# Side-chain replacements in a minibinder against tRNA (cytidine(56)-2'-O)-methyltransferase

The target is tRNA (cytidine(56)-2'-O)-methyltransferase.

Target sequence: MKRSCENDVSVLRYGHRPGRDDRMTTHVGLTARALGADQVIFPDNATQSAETVSDIVSRFGGPFDVERTDGLNATIREWSGTVIHLTMYGERVQDVTEVIRETCLHHQPLLIIIGGEKVPSDVYEWADWNIAVTNQPHSEVAGLAVFLDRLFMGQELEQEWAGAEHVVVPQACGKRVVDAELTTEADEMNAEK

Starting binder sequence: EEFPEDARAFARREGARGSNALPEIAADLFRIARNKSPEDKERAREQIKELLELYKSGFIPLR

Predicted starting complex, target first:
């Protein structure tokens, strides 16, 4: 077990338009899971994305928590630890990530806010850090990925996935997926004989 | 109680009290700045950056 059941790093999707943002919101959750966050918090109306990410957790393992809330602003204002807002308007990621890693990570719960359309100015004021992964427009999913990998310094890429039904086996060429349900200790012993 | 103007003096006082880890100092700075002006939050960010650099250079032996 690599992490406690405490949500040390949470990613919050701020803003969601059903039908319009479904794929992007889902990818925020999938990226958060794959790259070392402990939780994603979706707006209440992002039901499709929450269901999709929860299904991935059941099939490819966890731990990873998926939550929906209709109290996004309260969640941000009442956060007990450090609040980070990823925005193209923020301070440069290369200038601030080290200080966040050394002073906050694993010492306080982190909330990382990923905005969609039109983030109100209050979110900028509530955040302790507003951070840009480049100050150029691009995908919020790419920004989240770069930030998480810099935050964890690549250690998140070593994570093991408890309860996975499907395990991808790294290959230099081709694809390999094994089904963990089909492999048992008895089957392995029989194969050796 | 008051937001410190000098990060070096603040770090020495916190070290003398035995709460010397940089993360604990940073948490205290943001706790002091919390519910204050945006200018106080900006000051907290700048002081934390300065403290990290002083720590890395060996200027402040925080622990």
């Amino acid at each position: 077990m690599k992490r406690s059941c405490e949500n040390d790093v949470s990613v919050l999707r701020y803003g969601h338009r059903p039908g319009r943002d479904d794929r992007m919101t889902t990818h925020v959750g999938l990226t958060a899971r794959a790259l070392g966050a402990d939780q994603v918090i979706f707006p209440d109306n992002a039901t499709q994305s929450a269901e999709t990410v929860s299904d991935i957790v059941s099939r490819f393992g966890g731990p990873f928590d998926v939550e929906r809330t209709d109290g996004l602003n309260a969640t941000i204002r009442e956060w007990s630890g450090t609040v980070i807002h990823l925005t193209m308007y923020g301070e440069r990621v290369q200038d601030v990530t080290e200080v966040i890693r050394e002073t906050c990570l694993h010492h306080q719960p982190l909330l990382i806010i990923i905005g969609g359309e039109k983030v109100p100015s209050d979110v900028y004021e509530w955040a302790d850090w507003n951070i840009a992964v480049t100050n150029q427009p691009h995908s919020e999913v790419a920004g989240l990925a770069v930030f998480l990998d810099r935050l964890f310094m690549g250690q998140e890429l070593e994570q093991e996935w408890a309860g996975a039904e499907h395990v991808v086996v790294p290959q230099a060429c081709g694809k390999r997926v094994v089904d963990a349900e089909l492999t048992t200790e008895a089957d392995e012993m029989n194969a050796e004989k | 109680e008051e937001f410190p103007e000098d990060a070096r003096a603040f770090a020495r006082r916190e070290g003398a009290r035995g709460s010397n880890a940089l993360p604990e100092i940073a948490a205290d700075l943001f706790r002091i700045a919390r519910n204050k002006s945006p200018e106080d939050k900006e000051r907290a960010r700048e002081q934390i950056k300065e403290l990290l650099e002083l720590y890395k250079s060996g200027f402040i032996p925080l622990r």

All structures and effects on binding described here come from computed models of the complex, not from measurements.

Variant 1. S19R and F30Q together raise predicted affinity sharply over the starting design. In binder helix 2, Phe30 lies against target Asp128 and Trp129, whereas Gln30 keeps the Asp128 contact and hydrogen-bonds to target Thr82. Loop position 19 has no stable target contact before or after. The new bond may explain the gain, but neither replacement is tested alone. This variant becomes the template, the best design so far, on which further replacements are made.

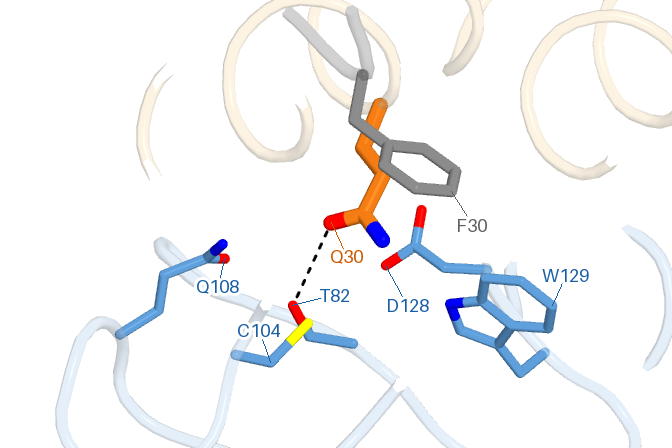
F30Q near target Thr82, Cys104, Gln108, Asp128 and Trp129, with the old side chain gray, the new one orange and target residues blue. In every panel, a dashed line is a polar contact in that particular model; the description keeps to bonds found in a majority of the models.

Variant 2. F59E leaves predicted affinity essentially unchanged. Neither side chain at this loop position engages the target steadily. Binder Gln30 gains a hydrogen bond to target Trp129 without evident benefit, and the template is kept.

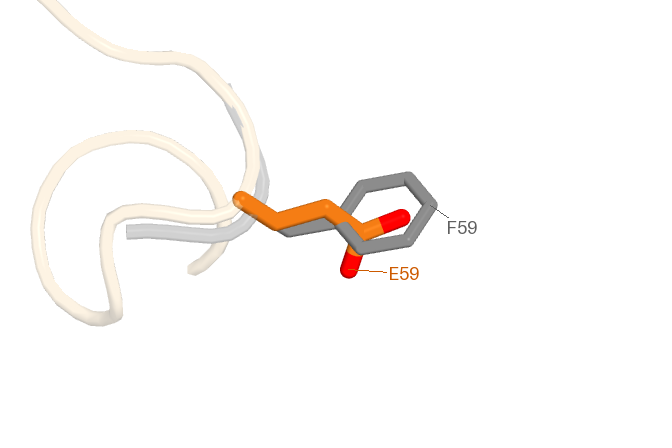
F59E, with no target residue close enough to draw.

Variant 3. R34S is predicted to diminish binding greatly. Arg34, in binder helix 2, forms a salt bridge with target Asp128 and a hydrogen bond to the backbone of target Gly81. Serine makes neither, probably because it is short and uncharged. Arg34 stays.

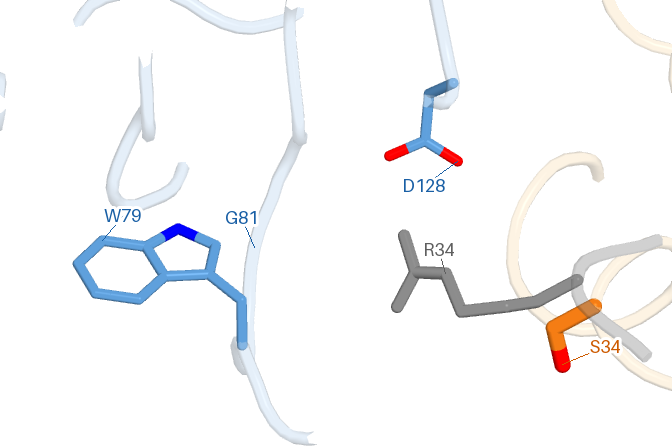
R34S with target Trp79, Gly81 and Asp128.

Variant 4. With I48H and K49Q in helix 3, predicted affinity falls steeply. In the template, Ile48 rests on target Thr103, while Lys49 pairs with target Glu91 and lies against Trp129. The variant cannot be placed reliably on the target, so its contacts and each replacement's share of the loss are unknown. Both are dropped.

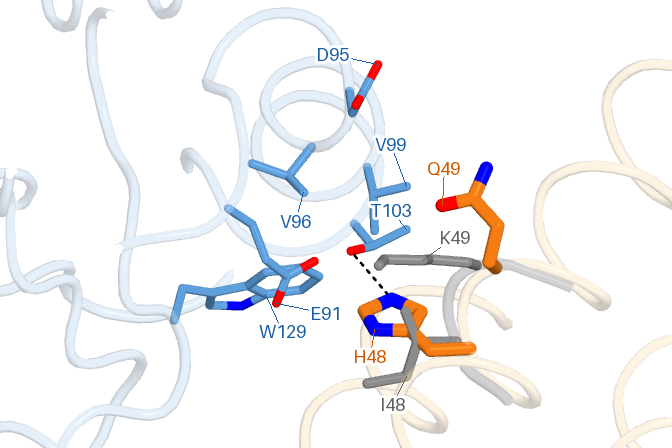
I48H and K49Q with target Glu91, Val99, Thr103 and Trp129.

Variant 5. K49L causes a large fall in predicted affinity and is not kept. Leucine retains the contact with target Trp129 and adds Val99, but loses the salt bridge to Glu91. Binder Glu46 no longer sits near that like-charged target residue, yet neither this relief nor the added packing appears to compensate.

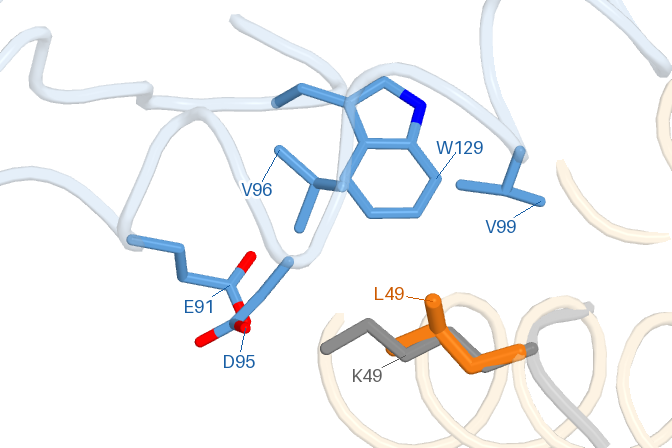
K49L with target Glu91, Val99 and Trp129.

Variant 6. R34Y is predicted to diminish binding severely. Tyrosine hydrogen-bonds to the backbone of target Arg77 but gives up arginine's links to Gly81 and Asp128. Elsewhere, binder Gln30 gains a hydrogen bond to target Gln108, and binder Lys56 stops packing against target Glu98. The new bonds seem a poor substitute for those of Arg34, which is retained.

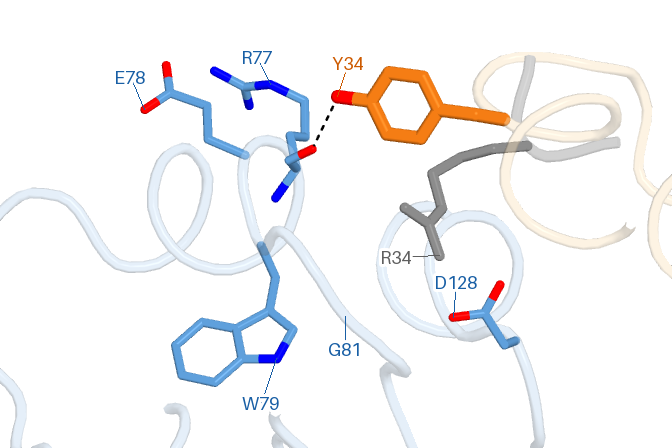
R34Y with target Arg77, Trp79, Gly81 and Asp128.

Variant 7. With Q30S, predicted affinity falls sharply. Binder Gln30 hydrogen-bonds to target Thr82 and rests against Asp128, while serine holds no lasting contact. Polarity apparently needs enough reach to be useful here, and the template keeps glutamine.

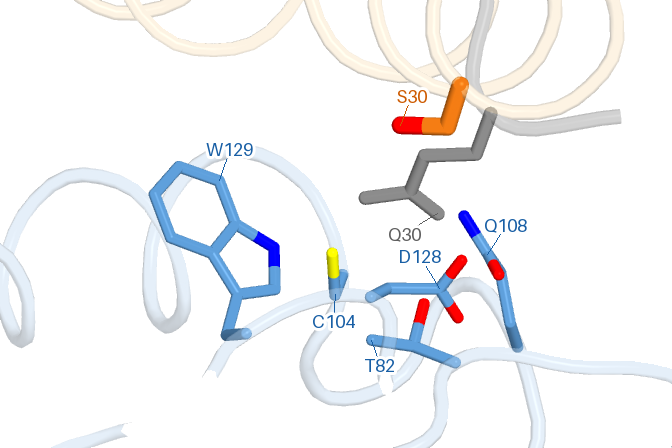
Q30S with target Thr82, Gln108, Asp128 and Trp129.

Variant 8. The pair A27V and L52I greatly diminishes predicted binding. Binder position 27 only grazes target Gln108 with either side chain. In helix 3, Leu52 lies across target Glu98, Val99 and Glu102, whereas Ile52 meets Val99 and Thr103. Binder Leu22 loses its contact with Thr103, and binder Arg19 gains a salt bridge to Glu102. Rearranged packing may be responsible, but the two replacements cannot be separated, and neither is kept.

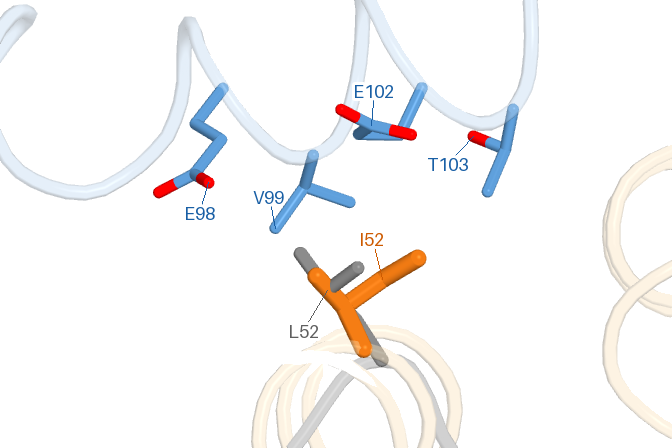
L52I with target Glu98, Val99, Glu102 and Thr103.

Variant 9. F3L is predicted to boost binding. This loop position near the binder's N-terminus makes no persistent target contact with either residue, so the contacts do not explain the gain. Leu3 joins the template.

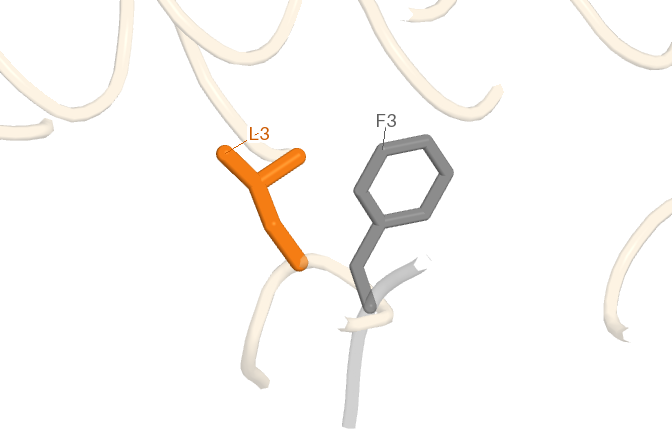
F3L, with the old binder superposed on the new pose and no target residue close enough to draw.

Variant 10. K49F lowers predicted affinity steeply. The ring contacts target Val96, Val99 and Trp129, but the salt bridge to Glu91 is gone. Binder Glu46 and Glu53 also cease to lie near target Glu91 and Glu98, respectively. As with leucine, the lost charge pair seems to outweigh wider packing and reduced repulsion, and Lys49 remains.

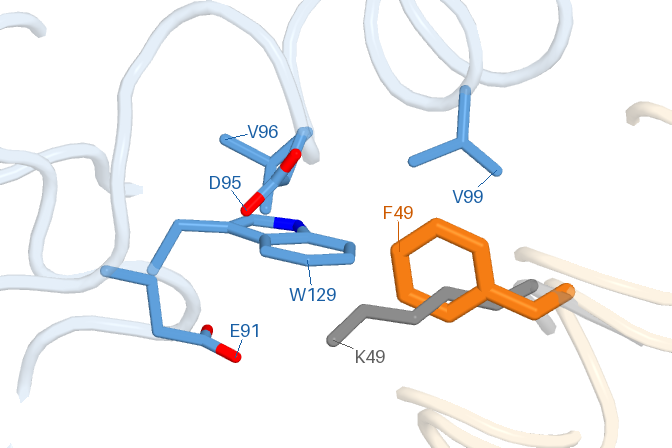
K49F with target Glu91, Val96, Val99 and Trp129.

Variant 11. Combining A26L and K41A is predicted to diminish binding greatly. In the template, Ala26 of helix 2 sits against target Thr103, and Lys41 of helix 3 hydrogen-bonds to the backbone of target Glu125. Leucine may crowd a close fit, and an alanine side chain cannot make that bond, but the modelled complex is too uncertain to support either explanation. Both replacements are discarded.

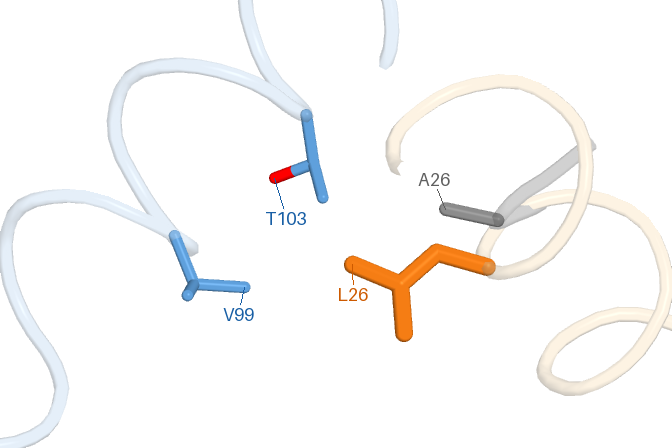
A26L with target Val99 and Thr103.

Variant 12. With Y55K, predicted affinity rises. Tyr55, in binder helix 3, has no stable target contact, while lysine just reaches target Glu102. Binder Lys49 meanwhile loses a contact with target Val99. Attraction to the acidic Glu102 is a plausible cause, although the contact is marginal. Lys55 enters the template.

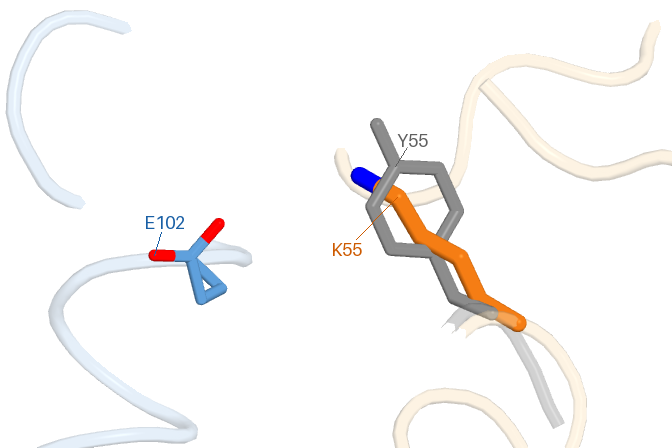
Y55K with target Glu102.

Variant 13. R34K and K41R together lower predicted affinity. Binder Arg34 bonds to the backbone of target Trp79 and Gly81 and pairs with Asp128, whereas Lys34 merely brushes the first two. Binder Arg41 keeps the backbone bond to target Glu125, adds one to Ala127 and forms a salt bridge with Asp128. These gains may only partly offset losing the branched, multiply bonding tip of Arg34, though neither replacement is isolated. The template is unchanged.

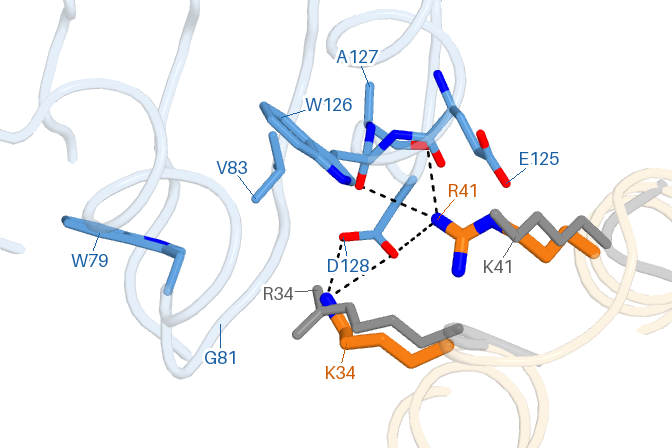
R34K and K41R with target Trp79, Gly81, Glu125, Ala127 and Asp128.

Variant 14. L52H brings a large fall in predicted affinity and is set aside. Histidine meets the same target residues as leucine, namely Glu98, Val99 and Glu102, so lost contacts do not account for the result. Its flat, polar ring may fit poorly against the valine and the nonpolar stems of the glutamates.

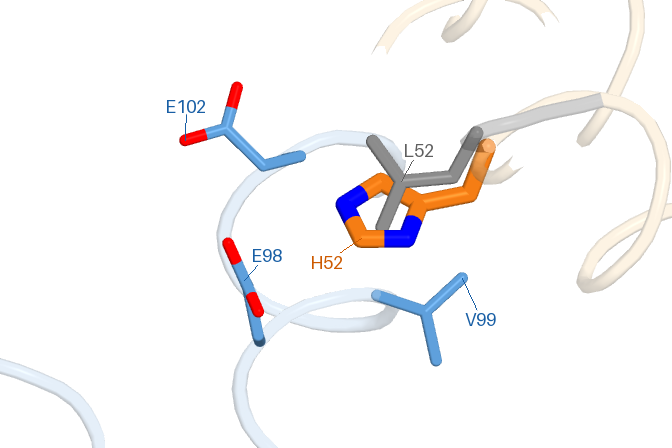
L52H with target Glu98, Val99 and Glu102.

Variant 15. K55N is predicted to diminish binding. The shorter, neutral asparagine loses the light contact with target Glu102, although binder Lys49 regains target Val99. Together with the tyrosine comparison, this suggests that positive charge helps at binder position 55, where lysine stays.

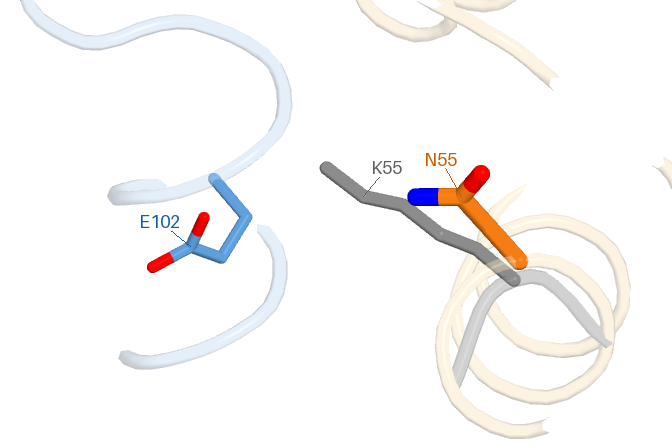
K55N with target Glu102.

Variant 16. After L52V, predicted affinity is about the same. Valine still contacts target Val99 and Glu102 but no longer Glu98. Binder Lys56 now lies against Glu98 and binder Lys55 forms a salt bridge with Glu102, which may compensate for the smaller side chain. The template keeps Leu52.

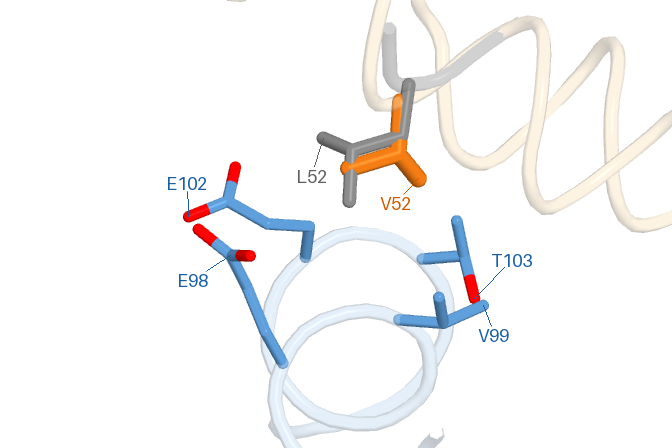
L52V with target Glu98, Val99, Glu102 and Thr103.

Variant 17. With K49M, predicted affinity falls. Methionine lies against target Val99 and Trp129 but cannot form the salt bridge to Glu91. Binder Glu46 is again relieved of its closeness to Glu91, apparently without making up for the missing charge pair. Lys49 is retained.

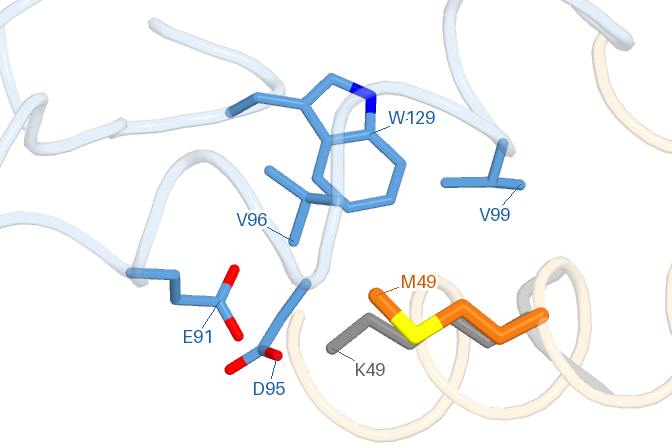
K49M with target Glu91, Val99 and Trp129.

The best design overall is variant 12, which carries F3L, S19R, F30Q and Y55K. Its predicted affinity is far above that of the starting design, and its interface is modelled with confidence.

Final binder sequence: EELPEDARAFARREGARGRNALPEIAADLQRIARNKSPEDKERAREQIKELLELKKSGFIPLR

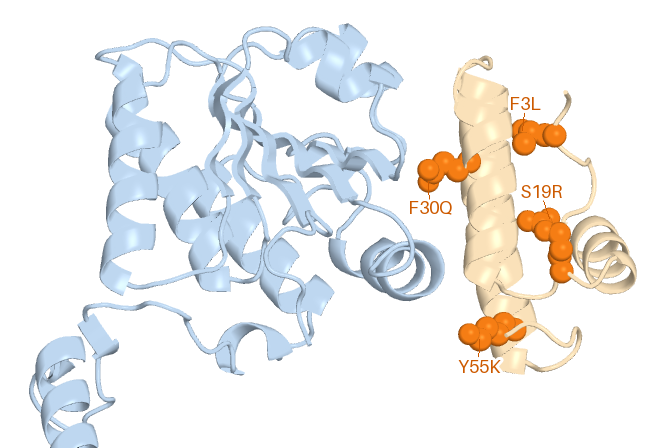
The final complex, with the target pale blue, the binder pale orange and side chains that differ from the start as orange spheres.

The predictions favor a binder that reaches this target with long polar side chains from two helices. On helix 2, they prefer glutamine at position 30, bonded to target Thr82, and arginine at 34, which engages target Asp128 and the backbone of Trp79 and Gly81. On helix 3, they prefer lysine at 49, against target Glu91 and Trp129, and at 55, near target Glu102. Binder position 52 suits an aliphatic residue, leucine or valine, over target Val99.

Other modelled contacts are not tested individually. Binder Leu22, Pro23 and Ala26 gather around target Thr103, binder Lys41 and Arg45 bond to the target backbone, and binder Arg45 and Lys56 pair with target Glu91 and Glu98, respectively.

The predictions argue against shortening binder Gln30 to serine, replacing Arg34, placing histidine at 52, or trading the charge of Lys49 for hydrophobic packing. I48H, A26L, K41A, A27V and L52I also call for caution, although each appears only within a pair of replacements.